# Tuning a nanobody against a bacterial nucleotidyl transferase domain

The target is a bacterial nucleotidyl transferase domain-containing protein: MKAMVFAAGLGTRLRPLTDELPKALVDIGGVPALELVLRRLAAAGVTGAVVNTHHFHEKIAAFLRSKNNFGLRLELSREEAFPLETGGGLKKAAAFFDDGRPFFAYNADVYSELDLRALYAAHLASGALATLAARERPSARRLVFDQNMNLKGREGESSLPGLRPLAFSGIQVVSPSIFSKMTETGVFSVTGVYLRLAAAGEKIKGFEDVSPFWCDIGDLARLETVRRRAAQTGAVK

The starting binder is a nanobody (VHH): QVQLVETGGGLVQPGGSLRLSCTASGFTFSEYWMTWYRQAPGKQRELVAVIADDGKTTNYTDSVRGRFTISRDNTKNMVYLQMNSLKPEDTAVYYCNVETSDSWGQGTQVTVSS

Predicted structure:
């Protein structure tokens, strides 16, 4: 199995921690956020990954070398001029996903306890182009799903009754057949691709994340919440 | 070279049961996820069930959930599909596969008819 790890984020809301350090290398109880993600992917059976980078790309490269890539085949996809967002970054890395197998895509700033193997199995069983882990939680950017967990739109943009609003958890499984359907170029969100394809009748599924805990490291308060959870569960031992 | 041999198909009445078997060779079986697919006449091949390499994670397409059970025996390099409460719409040729590979066996015919 292969994975895409999105690590090109600026981390401006984590300053001063991110003045000299990329968000992906921010410490969670002695362990950088990127390391926790790569360990979880490896434990799920991932053997190869692409990590996209932008700011402080050399620090990410040096870190990965110091850890012998965690025993993974790792490639860095440097977004030199500007971040391409999740869609642009994924499309740039498309050549890595050449084995016909669905792959994980994972935001490096997410602390998750989701069963990644269960997500992968659900994706295979549905035959979807993509399966999005989504969680019932407060968010300004929720997606809406029907009773069969088919993606139907963004919250507030559909008047259809009976839709379930869920927040994307930053973790997904993607079939490489999506690349032939990804007509967008330059800087774009992968979520926009999924919404367009779903509106065109393609199968984009949700997977409800009912794991005990989820949080991103988007600001200092969230980072502290994640650090407390990691200490309590021993995830950083 | 991957080799997959499906057996256990047959003719069965609605509500009946069958157990399909797949013998796999040419790869390290215990390292790979296994799948069952089916193909009805004039239709595209569709995934039915999936089982993880360790046998602990499974999933099913909605039309068979609760009726079909995938299992594996890593000591015998075999994957199984127990099919209960069979319906006429389950009529198809059934194939096992190594995850999403292009390597296919001959398949085994399942016919559900009164």
């Amino acid at each position: 199995m292969k994975a895409m790890v999105f690590a090109a984020g600026l981390g401006t809301r984590l300053r001063p921690l991110t003045d000299e350090l990329p968000k992906a290398l921010v410490d969670i109880g002695g362990v950088p956020a990127l390391e926790l993600v790569l360990r979880r992917l490896a434990a799920a059976g991932v053997t190869g990954a692409v990590v996209n980078t932008h700011h402080f790309h050399e620090k990410i490269a040096a870190f990965l070398r110091s850890k012998n890539n965690f025993g993974l085949r790792l490639e860095l996809s440097r977004e030199e001029a500007f971040p391409l967002e999740t869609g642009g970054g994924l499309k740039k890395a498309a050549a890595f996903f050449d084995d016909g197998r669905p792959f994980f895509a994972y935001n490096a700033d997410v602390y998750s306890e989701l069963d990644l193997r269960a997500l992968y199995a659900a994706h295979l069983a549905s035959g979807a182009l993509a399966t999005l882990a989504a969680r019932e939680r407060p968010s300004a950017r929720r997606l809406v799903f029907d009773q069969n967990m088919n993606l139907k739109g963004r919250e507030g943009e559909s008047s259809l009754p009976g839709l379930r609003p869920l927040a994307f958890s930053g973790i997904q499984v993607v079939s490489p057949s999506i690349f032939s359907k990804m007509t967008e170029t330059g800087v774009f969100s992968v979520t926009g691709v999924y919404l367009r394809l779903a509106a065109a009748g393609e199968k984009i599924k949700g997977f409800e994340d009912v794991s005990p805990f989820w949080c991103d490291i988007g600001d200092l308060a969230r980072l502290e919440t994640v650090r407390r959870r990691a200490a309590q569960t021993g995830a950083v031992k | 070279q991957v080799q997959l041999v499906e057996t256990g198909g047959g003719l069965v009445q609605p509500g009946g049961s069958l157990r399909l078997s797949c013998t796999a060779s040419g790869f390290t079986f215990s390292e790979y996820w296994m799948t069952w697919y089916r193909q009805a006449p004039g239709k595209q091949r569709e995934l039915v069930a999936v089982i993880a390499d360790d046998g602990k994670t499974t999933n099913y397409t909605d039309s068979v959930r609760g009726r079909f059970t995938i299992s594996r025996d890593n000591t015998k390099n075999m994957v199984y599909l127990q099919m209960n409460s069979l319906k006429p719409e389950d009529t198809a040729v059934y194939y096992c596969n190594v995850e999403t590979s292009d390597s296919w066996g001959q398949g085994t015919q399942v016919t559900v008819s009164s």

The site centers on a target helix carrying R117, A118, Y120, A121, A122, L124 and A125, with M1 on a nearby strand and G100, R101 and P102 in a loop. It offers a largely nonpolar surface and positively charged arginines.

In the starting nanobody, W33 (CDR1), L47 (framework), V50 and N59 (both CDR2) rest against the helix. D53 and D54 in CDR2 form salt bridges with target R117. In CDR3, E99 pairs with target R101, and T100 hydrogen-bonds to the backbone of target G100.

Numbering runs sequentially along each chain, without an antibody scheme. All structures and binding changes here are computed from modelled interfaces, not measured. Each variant is built on and compared with the reference, the best design so far.

## 1. What does D53W/D54Y do in CDR2?

Prediction: The pair is expected to weaken binding greatly.

Aromatic rings replace the aspartates that pair with target R117, and the variant has no reliable pose. Losing negative charge beside the arginine is a plausible cause, though the added bulk may also matter.

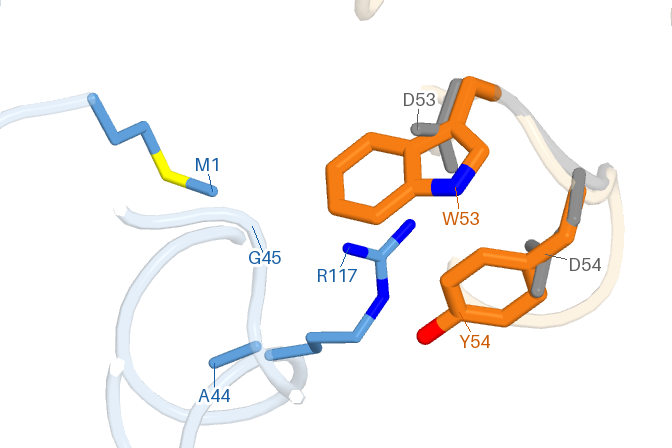
D53W/D54Y is laid onto the reference pose, with old side chains in gray, new ones in orange, and target M1, A44, G45 and R117 in blue. Each close-up shows one of several predicted models, with close polar atoms joined by dashes; the discussion ignores those that don't recur across predictions.

## 2. How does W33Y/D53N fare?

Prediction: This variant comes out far behind the starting design.

Binder W33 lies against target R117, Y120 and A121, and tyrosine offers a smaller ring. Asparagine keeps the shape of D53 but drops its charge. Either could be costly, but without a dependable pose the new contacts are unknown.

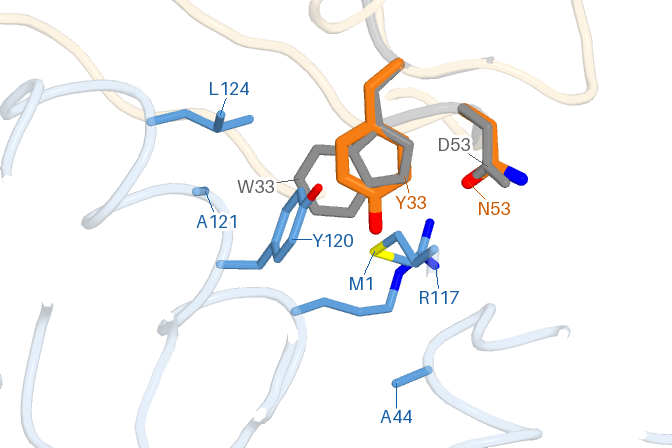
W33Y/D53N is overlaid on the reference pose beside target M1, A44, R117, Y120, A121 and L124.

## 3. What happens with Y32F/D53K?

Prediction: Binding is predicted to weaken.

The nanobody adopts a different pose. In CDR1, F32 meets target R117, whereas Y32 has no stable partner. K53 loses the aspartate's salt bridge and finds no lasting substitute. Repulsion between lysine and arginine may encourage the shift.

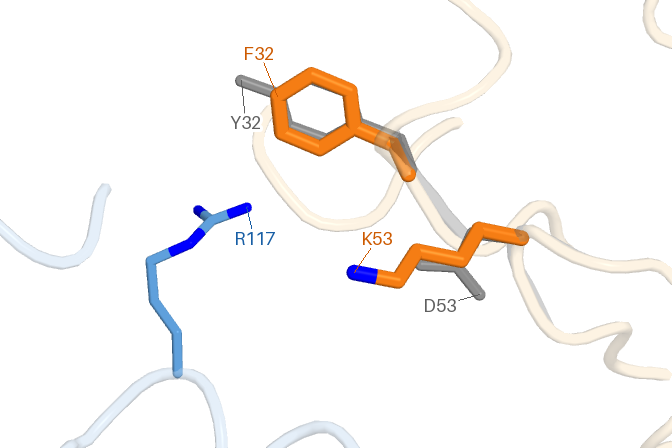
Y32F/D53K appears beside target R117, with the old binder laid onto the new pose.

## 4. Where does W33M/D54Q land?

Prediction: It lands far behind the reference.

A flexible chain replaces the broad ring on the target helix, and a neutral amide replaces a charged partner of target R117. No convincing pose emerges, and the cost cannot be divided between the replacements.

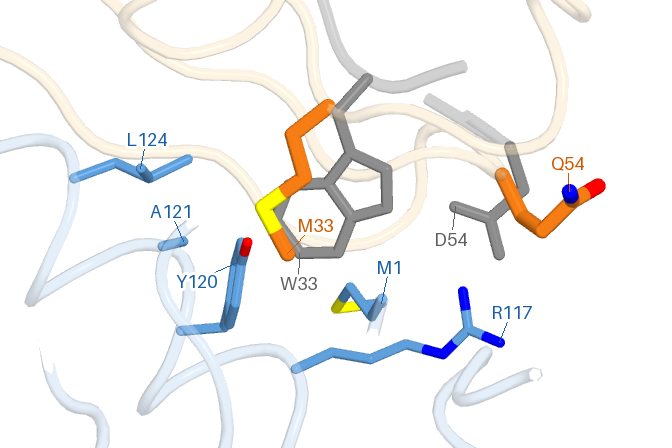
W33M/D54Q is shown with target M1, R117, Y120, A121 and L124.

## 5. What is the effect of D53K/T100D?

Prediction: These replacements are predicted to weaken binding sharply.

Lysine again puts positive charge where the binder pairs with target R117, while aspartate replaces the threonine that bonds to target G100. The pose is too uncertain to read contacts from, although the charge reversal is a reasonable suspect.

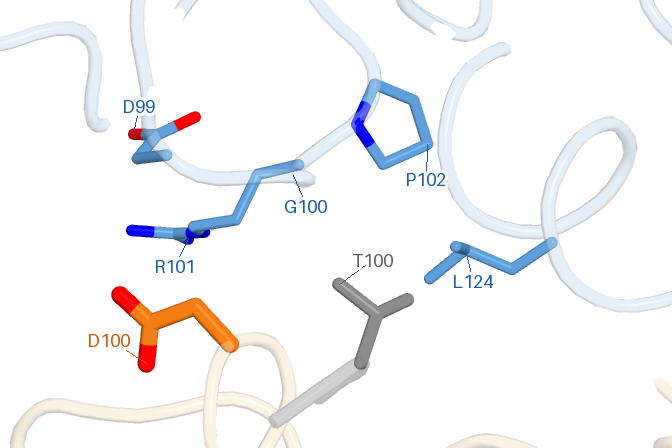
T100D is laid onto the reference pose near target D99, G100, R101, P102 and L124.

## 6. How does E31A/T58Y compare?

Prediction: It comes out ahead and becomes the new reference.

Binder position 31 in CDR1 has no steady target contact before or after. In CDR2, Y58 just grazes target A121, where threonine has no regular partner, and neighboring T57 now leans on target R117. A subtle adjustment of CDR2 might help, but these modest changes do not reveal which replacement matters.

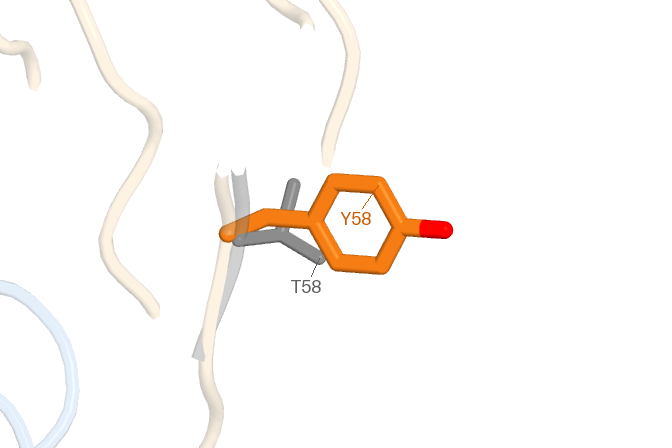
T58Y is shown with no target residue close enough to draw.

## 7. What follows from N59T/T100W?

Prediction: The variant falls far behind the new reference.

Binder N59 spans target A121 and A125, but T59 reaches only A121. T100, which by now only brushes target G100 and L124, becomes a tryptophan that skims R101. Binder L47 loses target L124, while Y32 and V50 pick up target R101 and A125, respectively. The variant may be giving up a good helix fit for a large ring that buries little surface.

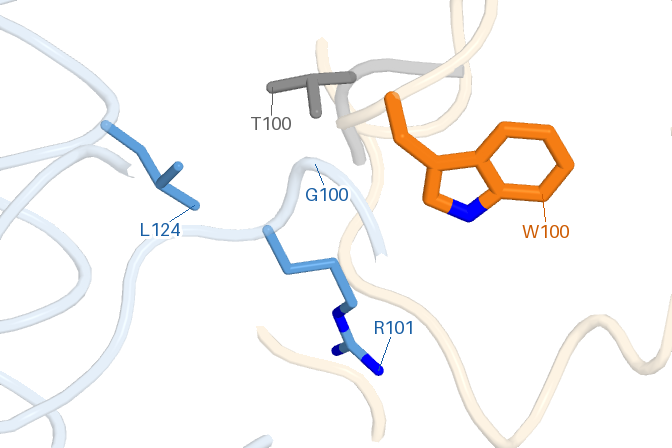
T100W is shown beside target G100, R101 and L124.

## 8. What does W33V/V50Y change?

Prediction: Modelled binding weakens greatly.

In the reference, binder W33 covers target R117, Y120, A121 and L124, and V50 shares A121 and L124. The variant has no trustworthy pose. Valine at 33 may leave a hollow, while tyrosine at 50 may crowd the helix.

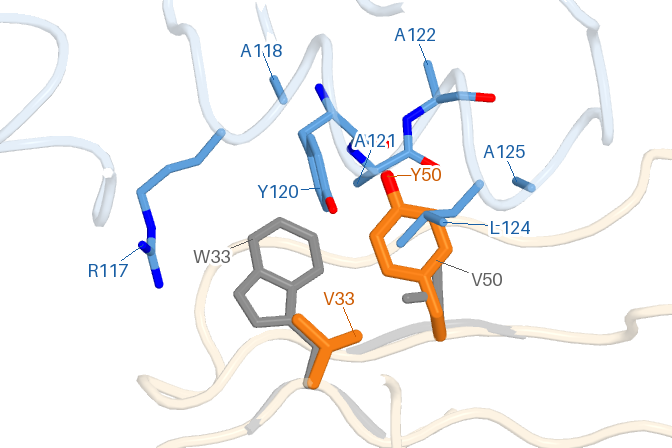
W33V/V50Y is laid onto the reference pose along target R117, A118, Y120, A121, A122, L124 and A125.

## 9. How does E99Y/T100E play out in CDR3?

Prediction: The pair is predicted to strengthen binding, and both replacements carry forward.

Binder position 99 trades its salt bridge to target R101 for a hydrogen bond to Y120 and packing against Y120 and L124. Binder E100 goes beyond threonine's glancing contacts, lying against R101 and making a backbone hydrogen bond to it. Elsewhere, T57 gains target A118 and L47 loses target L124. CDR3 seems to benefit from engaging the helix while still holding the loop.

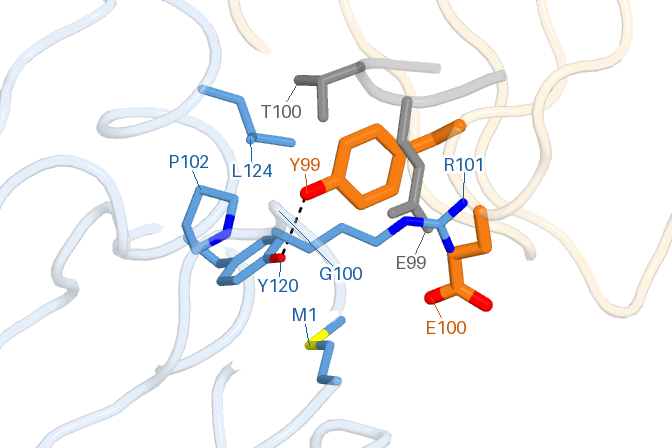
E99Y/T100E is shown among target M1, G100, R101, P102, Y120 and L124.

## 10. What comes of Y32D/D102G?

Prediction: This variant comes out behind.

Neither binder position, 32 in CDR1 or 102 in CDR3, touches the target consistently before or after, and binder Y99 even gains contact with target R101. The contacts do not explain this result.

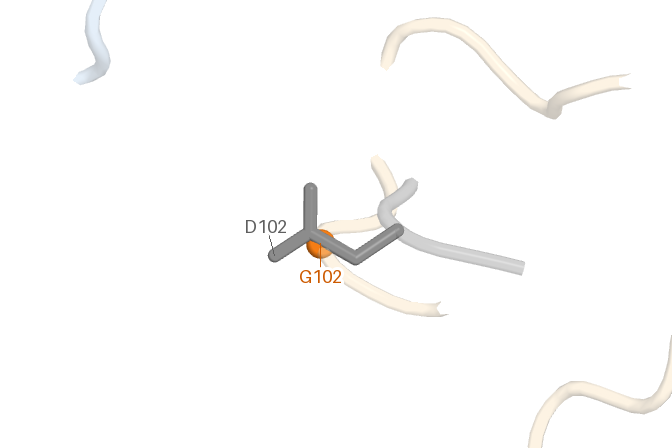
D102G is shown with no target residue near enough to draw.

## 11. Where does Y99E/E100G lead?

Prediction: It comes out ahead and takes over as the reference.

Binder E99 recovers the salt bridge to target R101 while keeping tyrosine's hydrogen bond to Y120 and its packing against Y120 and L124. Binder G100 gives up glutamate's hold on R101 and only brushes it. L47 regains target L124, and T57 leaves target A118.

This design differs from variant 6 only by T100G, so the predicted gain over that design belongs to glycine. Its flexibility or small size may let E99 reach both helix and loop.

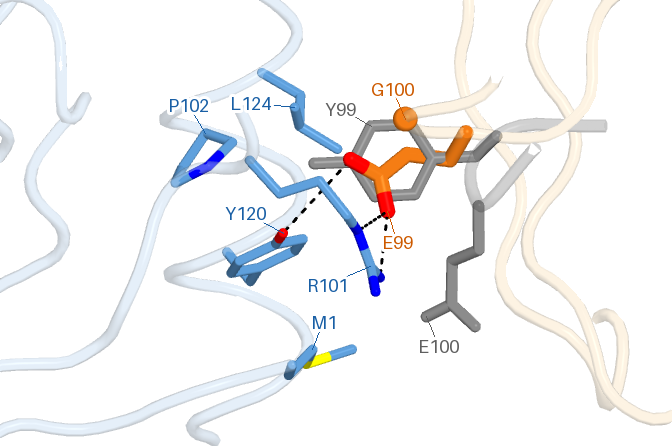
Y99E/E100G appears with target M1, R101, P102, Y120 and L124.

## 12. How does N59D/G100R perform?

Prediction: It is expected to weaken binding severely.

Where binder N59 sits against target A121 and A125, D59 only skims them and A122. R100 contacts target G127 instead of grazing R101. Binder A31 and Y32 gain target R101 and Y58 settles onto A121, but W33, L47 and V50 lose target M1, L124 and A121, respectively. An acid may suit the alanine patch poorly, and arginine may be repelled by target R101.

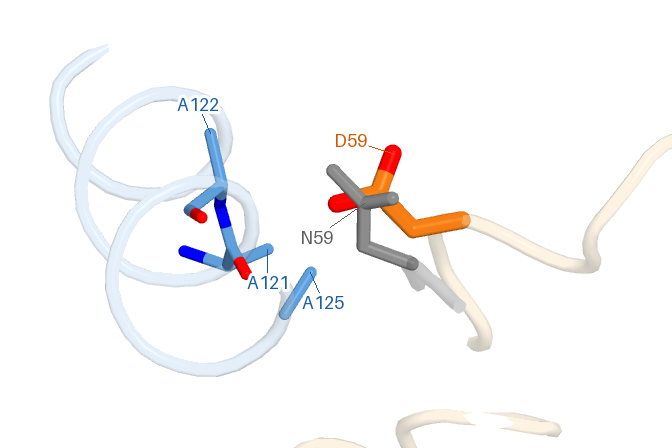
N59D is shown with target A121, A122 and A125.

## 13. What does W33F/G100N bring?

Prediction: The variant finishes far behind the reference.

Binder F33 keeps target Y120, A121 and L124 but loses tryptophan's contacts with M1 and R117. N100 lightly touches target G100, P102 and L124 in place of R101. Binder L47 and N59 lose target L124 and A121, respectively, while Y32 gains R101 and T57 gains A118. A smaller ring and a less flexible CDR3 could both contribute.

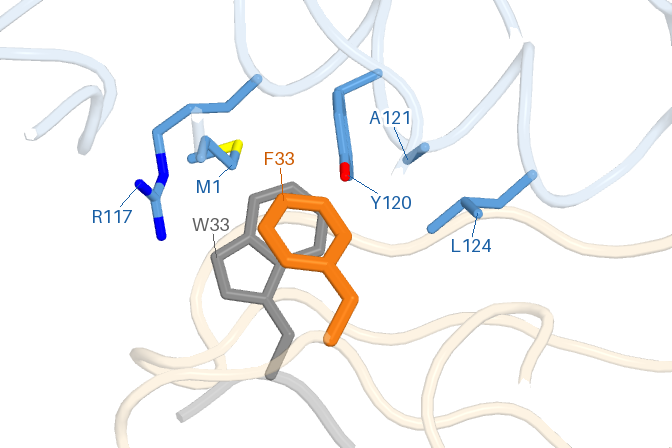
W33F is shown beside target M1, R117, Y120, A121 and L124.

## 14. What results from W33F/Y58T?

Prediction: Binding is predicted to weaken substantially.

Here F33 touches the same target residues as tryptophan, while T58 loses tyrosine's faint contact with target A121. Binder A31 and Y32 engage target R101, V50 gains A125, and L47 loses L124. Phenylalanine may fill the space less well despite having the same neighbors, but the reversal at 58 could also be responsible.

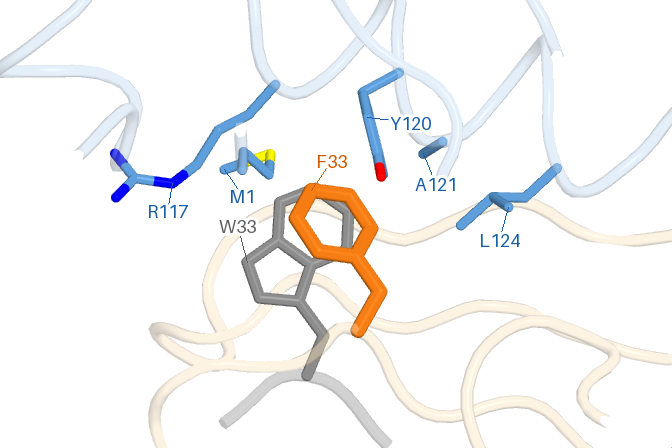
W33F is drawn with target M1, R117, Y120, A121 and L124.

## What does this target want from a binder?

The best design is variant 11, which carries E31A/T58Y/T100G and comes out far ahead of the start in the prediction: QVQLVETGGGLVQPGGSLRLSCTASGFTFSAYWMTWYRQAPGKQRELVAVIADDGKTYNYTDSVRGRFTISRDNTKNMVYLQMNSLKPEDTAVYYCNVEGSDSWGQGTQVTVSS

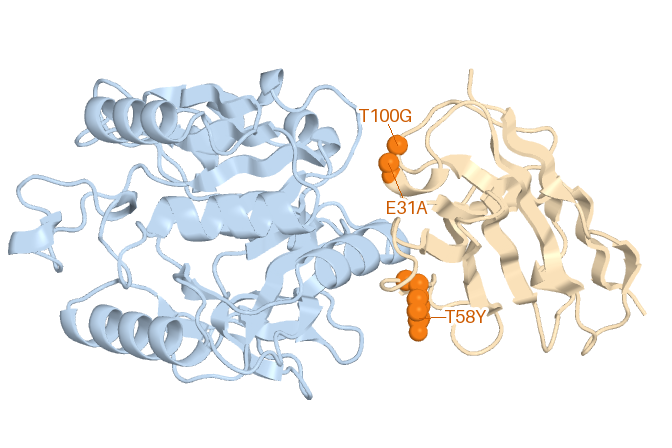
The final complex shows the target in pale blue and the binder in pale orange, with side chains that differ from the start as orange spheres.

The predictions favor a broad aromatic on the target helix, supplied by binder W33 and supported by nonpolar L47 and V50 and neutral T57 and N59. They also favor acids facing the target's arginines: D53 and D54 for R117, and E99 for R101. Tyrosine works at 99 alongside E100, but the preferred arrangement is E99 next to glycine, where the glutamate also reaches target Y120 and L124. Binder A31 and Y58 are favored as a pair despite little direct contact.

The predictions argue against shrinking W33, removing negative charge at 53 or 54, enlarging V50, or replacing N59 with threonine or aspartate. Each of those changes comes paired with another replacement, so these cautions are inferences, best supported at binder positions 33 and 53, where the pattern recurs most.